User: The target's chain ends in a phenylalanine, at the tip of a strand rich in hydrophobic residues. It is a TonB-dependent receptor-like beta-barrel domain-containing protein from Acidobacteriota, possibly just one domain, and the design is a 63-residue minibinder.

Target: MDFENQIIPASVAGGVGATLTSAGRTIHQGAELGGRADYRNILGSRHSLWIRSAYTWLPVAEFASRRFSSISGFGAVSVTGNRLPYAPRHLVNASLGYVHATGLNAMVEGVHTAGQYADDLNSINPSPDGQRGRIPGNFIWNATVNYPIEAWRTTVFVSAKNIGDRLYIVDRARGLLPGMPRLIQVGLRFSF

Starting binder: GYLYIFINIAGDAAKLYILASPEDDEDALEELEEEPEEREQEFLEEQQQKRLQKLLQQQHQQQ

The two are predicted to dock like this:
Amino acid sequence: MDFENQIIPASVAGGVGATLTSAGRTIHQGAELGGRADYRNILGSRHSLWIRSAYTWLPVAEFASRRFSSISGFGAVSVTGNRLPYAPRHLVNASLGYVHATGLNAMVEGVHTAGQYADDLNSINPSPDGQRGRIPGNFIWNATVNYPIEAWRTTVFVSAKNIGDRLYIVDRARGLLPGMPRLIQVGLRFSF
Amino acid sequence: GYLYIFINIAGDAAKLYILASPEDDEDALEELEEEPEEREQEFLEEQQQKRLQKLLQQQHQQQ
């Protein structure tokens, strides 16, 4: 896929950011793939499984026109052919879920974001304020469990996001912004 | 109606939430089911400041 006048993306926590073009030509080439499969009542049992995945592949994302850096002090440096900032080559979300006939369900999810650049110079080393430099790739695990208790009109739930407590970067340009820490949520929902 | 009681835990912080809706319709349920995720965002703002300090420390150690 080839886009003209694409906006330079700004990443937000854990996901694909919006792309906005303010000037010049850019080239984007890639694909998005996704799917879901359900295996209900495995071997006639009360157990069911499902799997879901989404994959964004962006092998080409570059400045196509004659363009110079917008970074102060580097205005004479050409950025033509550099990779667009905030354009990771791979974004992967894969989930495996379980459902029991009683309504008990659980899910585990893996989310991968490949490494990316945060500026038009394709800087590798971080600046002192953290607003320039590479954003390393990361891999985050999430999980949930829900347990309905019909006799009590209640569902008990547990969720965990970023189970490994990975310290990662989601933005540099607007200020160094970390991803969320490990979050455990435990609770119940009651219907009345 | 619906009642949600839950605890968010991150690092050494924890916060209890009690959320209720007296309405039974599907719109009220959908809104209430979104509340736990919205409360995660609010809860984590202070924790993100602590993680920012960790990131800056790591960068200084690499230089």
């Amino acid at each position: 896929m080839d886009f003209e006048n694409q906006i330079i993306p700004a990443s937000v926590a854990g996901g694909v950011g919006a792309t906005l073009t303010s000037a010049g030509r850019t080239i984007h080439q890639g694909a998005e793939l996704g799917g879901r499969a359900d295996y209900r009542n495995i071997l006639g049992s009360r157990h069911s499984l499902w799997i879901r995945s989404a994959y964004t592949w962006l092998p080409v994302a570059e400045f196509a026109s004659r363009r110079f850096s917008s970074i102060s002090g580097f205005g004479a440096v050409s950025v033509t052919g550099n990779r667009l900032p905030y354009a990771p080559r791979h974004l992967v979300n894969a989930s495996l879920g379980y459902v029991h006939a009683t309504g008990l369900n659980a899910m585990v999810e893996g989310v991968h974001t490949a490494g990316q650049y945060a500026d038009d110079l394709n800087s590798i080393n971080p600046s002192p304020d953290g607003q320039r430099g590479r954003i390393p790739g990361n891999f985050i695990w999430n999980a949930t469990v829900n347990y309905p208790i019909e006799a009590w009109r209640t569902t008990v739930f547990v969720s965990a996001k970023n189970i490994g407590d990975r310290l990662y970067i989601v933005d540099r340009a607007r200020g160094l912004l970390p991803g969320m820490p490990r979050l455990i949520q435990v609770g119940l929902r009651f219907s009345f | 109606g619906y009642l949600y009681i839950f605890i968010n835990i991150a690092g050494d912080a924890a916060k209890l939430y009690i959320l209720a809706s007296p309405e039974d319709d599907e719109d009220a349920l959908e809104e209430l089911e979104e509340e736990p995720e919205e409360r995660e965002q609010e809860f984590l703002e202070e924790q993100q400041q602590k993680r920012l300090q960790k990131l800056l420390q790591q960068q200084h150690q690499q230089q």

How do they fit together?

Model: All structures and outcomes here are computed predictions, with no binding measurements behind them. The binder's first strand pairs with the target's last, from I184 to F192, while its helix crosses that sheet and reaches the neighbouring loops. Residues numbered up to 63 are the binder's; higher numbers are the target's. Each mutant is made from the current lead, initially the starting binder, and replaces it only by doing better.

User: In the strand, G1 pairs with F192 and F6 rests on F157 and Q185. In the helix, Q41 is free and Q58 grazes L167. Does G1W+F6H+Q41V+Q58T favour or disfavour binding?

Model: It is predicted to disfavour binding. W1 adds contact with F192 and H6 keeps both partners, but Y4 leaves F157 and the E40 salt bridge to K161 disappears. The more polar histidine may suit F157 less well.

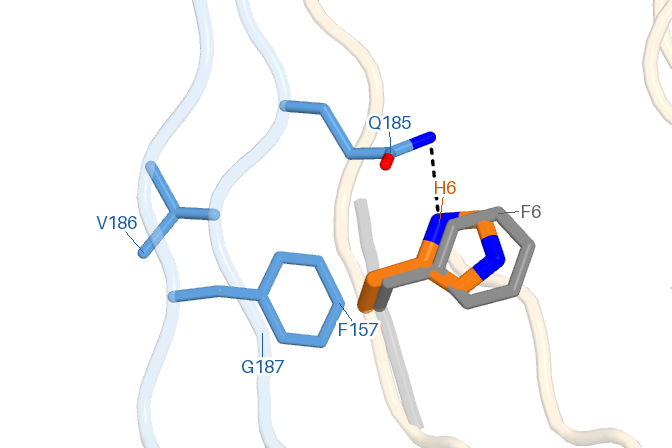
F6H beside target F157 and Q185, with the old side chain gray, the new one orange and target residues blue. Throughout, dashed lines are the polar contacts of just the one model drawn; some don't hold up in repeat predictions, and the text doesn't count them.

User: Y4 lies against F157 and R189, helix residue F43 against L183, and Q63 is free. Does Y4F+F43Y+Q63S bind better or worse?

Model: Worse; predicted binding drops. F4 keeps both partners, but Y43 only brushes L183, and P36 loses its backbone hydrogen bond to Q185. A hydroxyl may be unwelcome beside that leucine.

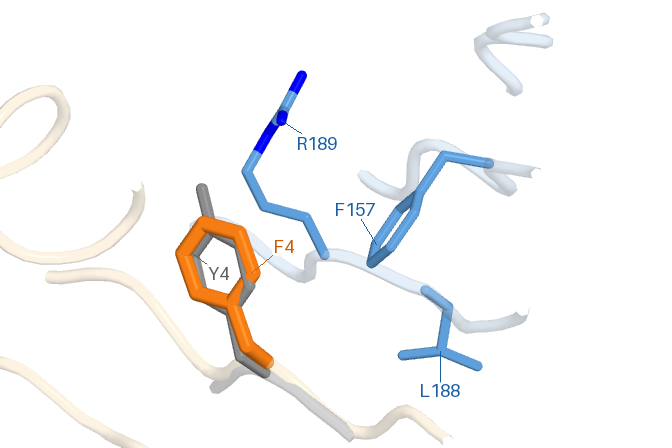
Y4F with target F157, L188 and R189.

User: I7 pairs with the V186 backbone, P36 bonds to Q185, and D25 and R39 have no steady partners. Does I7P+D25S+P36K+R39I improve binding?

Model: No, modelled binding declines. K36 reaches F157 and Q185, but P7 touches V186 without the backbone bond. Proline has no amide hydrogen to donate, which probably disrupts the pairing.

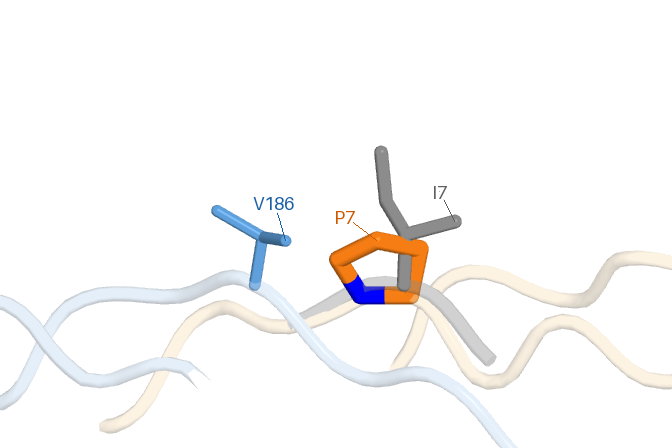
I7P beside target V186.

User: On the helix, L29 leans on R189 and E33 forms a salt bridge with it. Does L29D+E33R favour binding?

Model: In the prediction it neither helps nor hurts. D29 loses contact, while R33 hydrogen-bonds to S159 and Q185, close to the like charge of K161. L32 now meets N146, T155 and R189, so gains may offset losses.

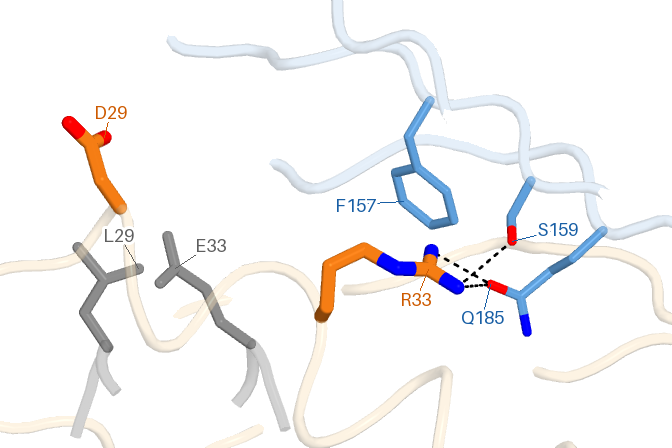
E33R and L29D, with the old binder laid onto the new pose, near target F157, S159 and Q185.

User: Y2 touches S191, A10 skims R182 and L183, and E40 contacts L183 while bridging to K161. Is Y2F+A10H+E40L better or worse?

Model: Worse, by prediction. F2 keeps S191, and H10 gains P181, L183 and a bond to the R182 backbone, but N8 leaves L183. L40 touches K161 without being able to pair with its charge, a plausible cost.

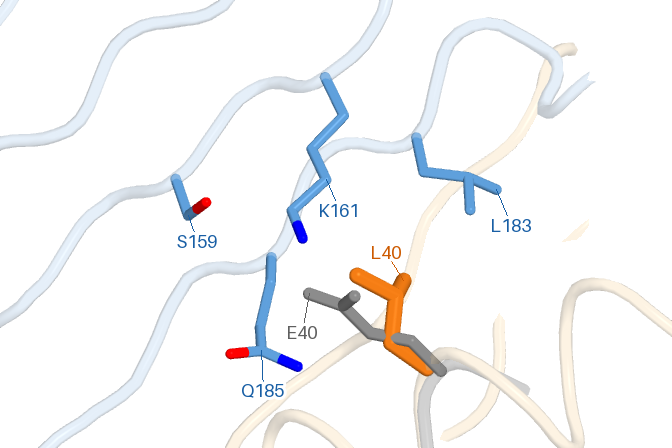
E40L among target S159, K161, L183 and Q185.

User: I5 pairs with L188 and nestles against its side chain, I7 pairs with V186, and K54 touches L167. Does I5T+I7S+K54Y improve binding?

Model: No, predicted binding falls sharply, and no reliable complex emerges. Two polar substitutions probably leave the strand a poor match for its hydrophobic neighbours, though K54Y could contribute.

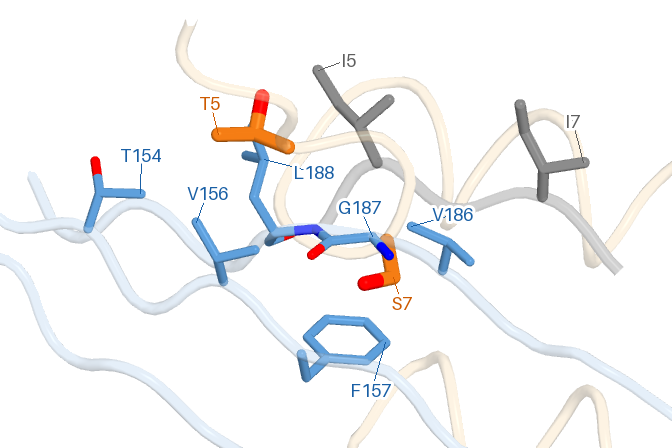
I5T and I7S, laid onto the earlier design's pose, near target V186 and L188.

User: L3 pairs with F190 and E37 is free. Helix residue R51 bridges to D165, bonds to the D165 and R166 backbones, and touches L167, P178 and P181. Does L3V+E37P+R51S favour binding?

Model: Computed binding stays about level. V3 keeps the pairing and adds F192, while S51 retains only P178. The E33 and E40 salt bridges also vanish, as Q47 gains P181 and Q48 gains M180. The arginine's network appears dispensable.

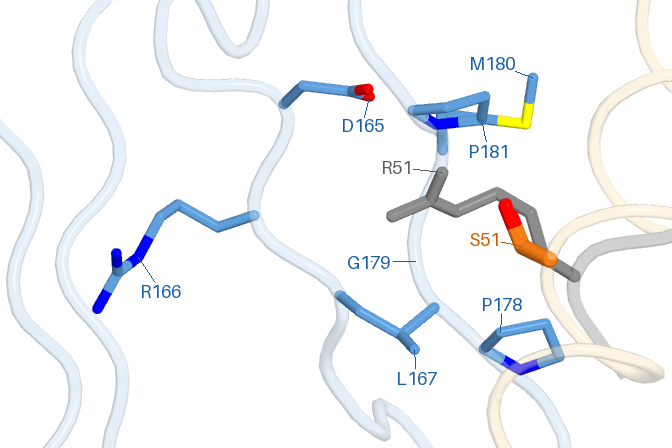
R51S with target D165, R166, L167, P178 and P181.

User: R51 has that same network in the current lead, and Q59, further along the helix, touches P126. Is R51Q+Q59H better or worse?

Model: Better; predicted binding improves, making this the current lead. Q51 lies against P178 and P181, while H59 touches L176 and bonds to the S127 and P128 backbones. A neutral side chain may suit the proline-rich loop, but either change could be responsible.

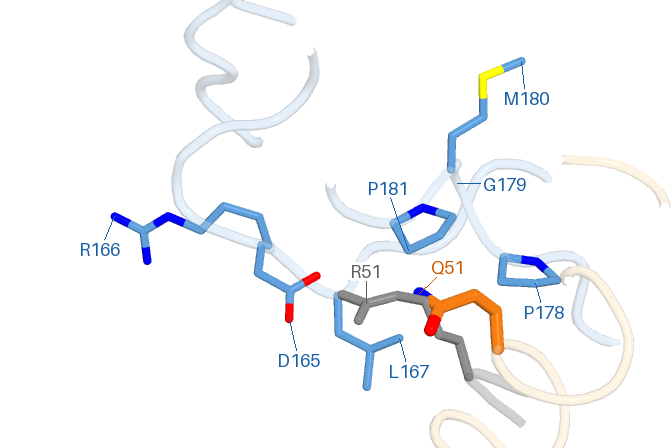
R51Q with target D165, R166, L167, P178 and P181.

User: P36 bonds to Q185 through its backbone, L56 grazes L176, and Q62 grazes P126. Does P36K+L56I+Q62H improve binding?

Model: Yes, modelled binding improves, and all three carry forward. K36 bonds to Q185, I56 and H62 have no steady partners, and H59 loses its new contacts. The contacts don't explain the gain, though removing a proline may steady the helix.

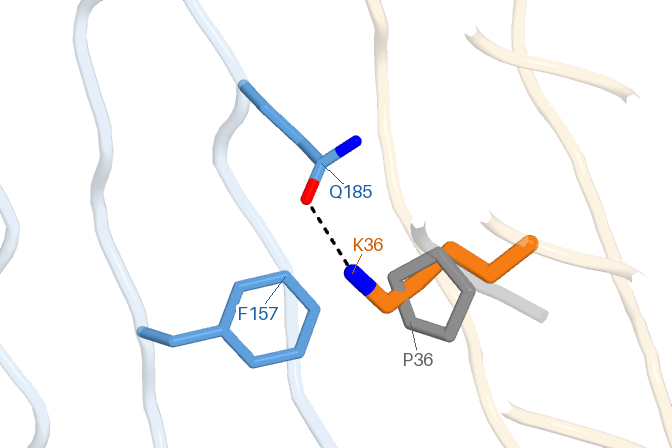
P36K beside target F157 and Q185.

User: I5 and I7 pair with L188 and V186, A10 skims P181 and R182, and L55 sits against L167, I169 and P178. Does I5L+I7T+A10I+L55F favour binding?

Model: It strongly disfavours predicted binding, leaving no trustworthy pose. Leucine is less suited to strands than isoleucine, threonine adds polarity, and phenylalanine may crowd the loops; any of these could matter.

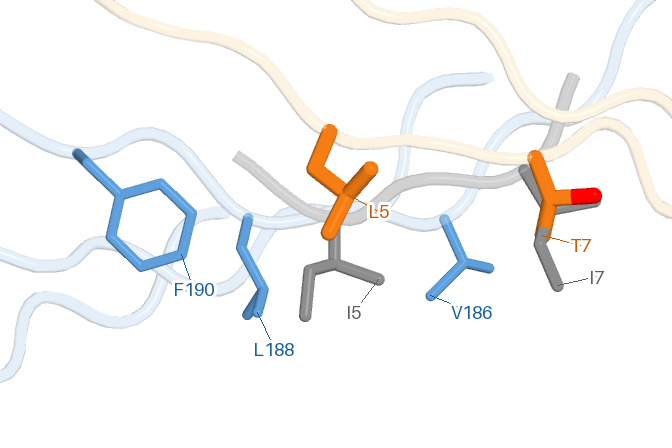
I5L and I7T with target V186, L188 and F190.

User: Near the helix's end, Q58 brushes L167 and H60 is free. Is Q58H+H60F better or worse?

Model: Neither; the prediction is about the same. H58 still only brushes L167 and F60 finds no partner, suggesting these positions contribute little.

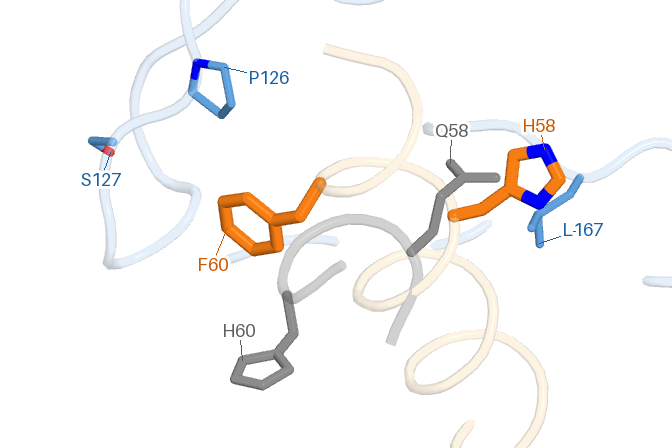
Q58H and H60F near target P126, S127 and L167.

User: G1 pairs with F192 and F6 covers F157 and Q185. N8 and E40 both touch L183 and bond to Q185, with E40 also bridging to K161. Does G1I+F6S+N8S+E40H improve binding?

Model: No, computed binding declines steeply, with no dependable pose. Two small serines and the loss of an acid probably strip too much from the surface around Q185.

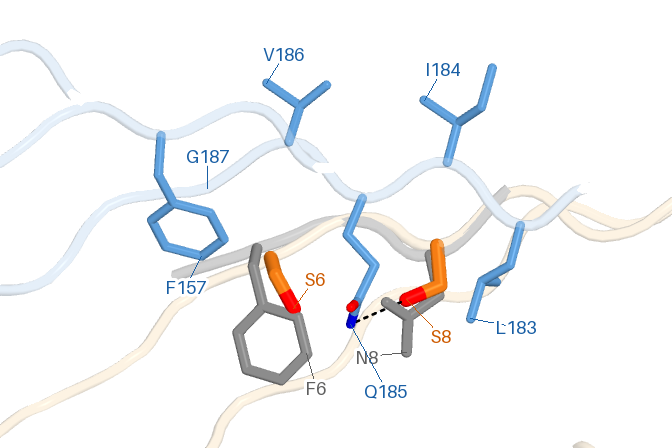
F6S and N8S with target F157, L183 and Q185.

User: Along the helix, L44 touches M180, P181 and L183, E45 grazes M180, Q48 meets P178, and H59 meets P126. Does L44I+E45F+Q48E+H59K favour binding?

Model: It is expected to disfavour binding. I44 loses P181, E48 hardly reaches P178, F45 and K59 are free, and the E33 salt bridge goes. The helix probably fits the loop less closely.

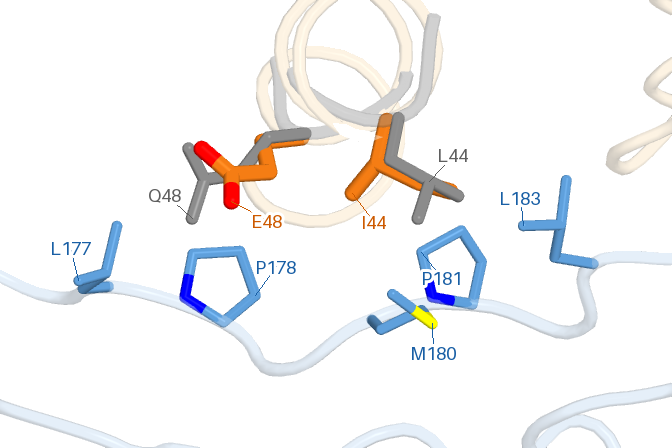
L44I and Q48E with target P178, M180, P181 and L183.

User: I5 pairs with L188 and touches its side chain, while I9 pairs with I184. Is I5S+I9E better or worse?

Model: Far worse in the prediction, with no credible complex. Both changes lie in the pairing strand, which suggests it needs hydrophobic, strand-favouring side chains as well as backbone bonds.

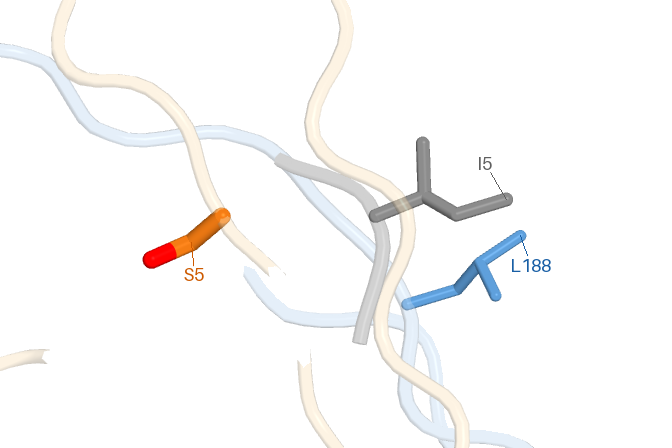
I5S, laid onto the earlier design's pose, beside target L188.

User: A10 skims P181 and R182, and L44 spans M180, P181 and L183. Does A10F+L44V improve binding?

Model: No, predicted binding declines. F10 reaches P181 and L183, but V44 keeps only M180, and Q47 leaves P181. As with isoleucine, a side chain branched near the backbone may lack leucine's reach here.

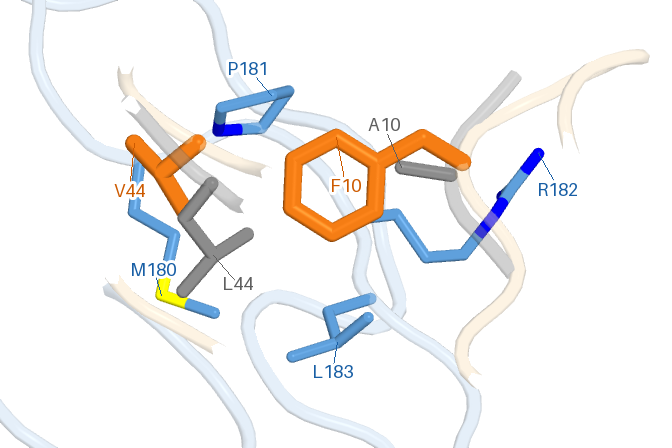
L44V and A10F with target M180, P181, R182 and L183.

User: Y4 rests on F157 and R189, loop residue G11 grazes R182, and D12 and H60 are free. Does Y4I+G11N+D12G+H60F favour binding?

Model: It favours predicted binding and becomes the current lead. I4 keeps both partners, N11 meets P181, K36 gains F157, and G12 and F60 are free. Isoleucine's preference for strands or a reshaped turn might help, but neither is isolated.

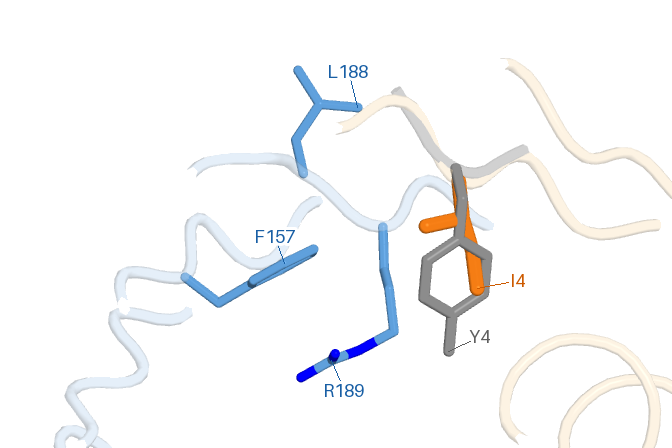
Y4I with target F157, L188 and R189.

User: I7 pairs with V186, E40 engages K161, L183 and Q185, and E45 grazes M180. Is I7V+E40H+E45N better or worse?

Model: Much worse; modelled binding drops heavily. V7 keeps the pairing and N45 is free, but H40 retains only L183, and K36 loses its bond to Q185. Losing the acid is a likely cause, though the salt bridge lapsed harmlessly in L3V+E37P+R51S, and the smaller valine may also count.

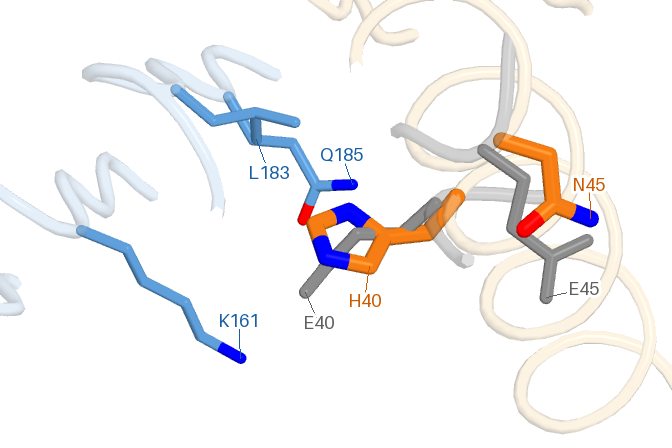
E40H and E45N with target K161, L183 and Q185.

User: I4 touches F157 and R189, K36 touches F157 and bonds to Q185, Q48 meets L177 and P178, and H59 is free. Does I4Y+K36F+Q48R+H59Q improve binding?

Model: No, predicted binding is on a par. Y4 keeps only R189, F36 lies against F157 and Q185, R48 adds a bond to the P178 backbone, and Q59 brushes P126 and S127. These positions seem fairly tolerant.

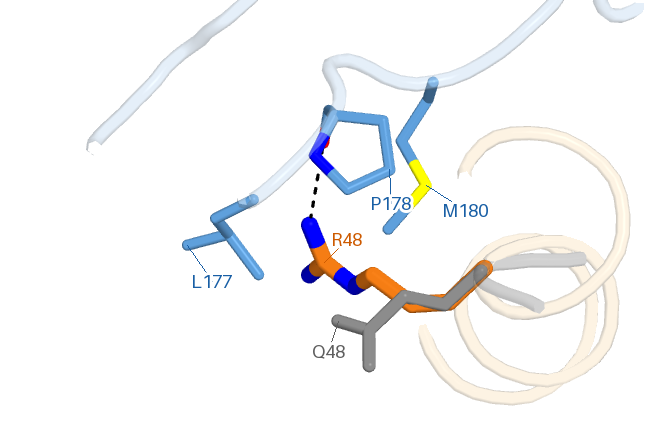
Q48R with target L177, P178 and M180.

User: Which design comes out best overall?

Model: The one carrying Y4I+G11N+D12G+P36K+R51Q+L56I+Q59H+H60F+Q62H. Its interface is modelled with confidence, and its predicted binding is far better than the starting binder's.

Final binder: GYLIIFINIANGAAKLYILASPEDDEDALEELEEEKEEREQEFLEEQQQKQLQKLIQQHFQHQ

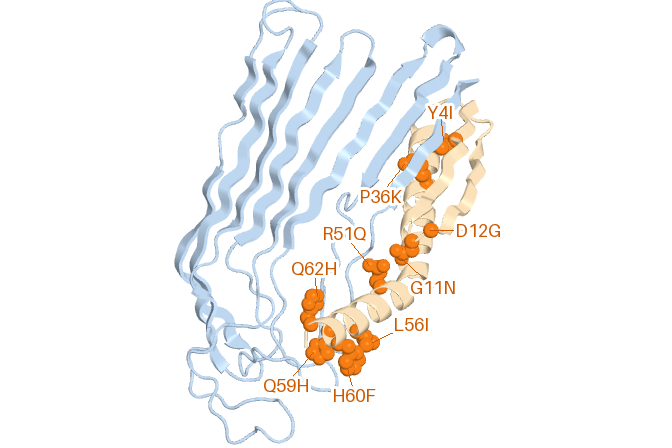
The whole final complex, with the target pale blue, the binder pale orange and side chains that differ from the start as orange spheres.

User: What does this target want from a binder?

Model: The predictions favour a strand whose positions 1, 3, 5, 7 and 9 pair with target F192, F190, L188, V186 and I184. They favour isoleucine at 5, 7 and 9, with F6 against F157 and Q185, and N8 bonding to Q185. Position 4 accommodates isoleucine or tyrosine.

On the helix, they favour an acid at 40 facing K161, and hydrophobic F43 and L44 over L183 and M180. Neutral Q51 suits P178 and P181, while L55 fits among L167, I169, L176 and P178. Salt bridges to D165 and R189 appear optional.

They weigh against proline at 7, small polar or charged replacements for the strand's hydrophobic residues, losing E40, and valine or isoleucine at 44. Because the changes come in groups, these preferences remain inferences.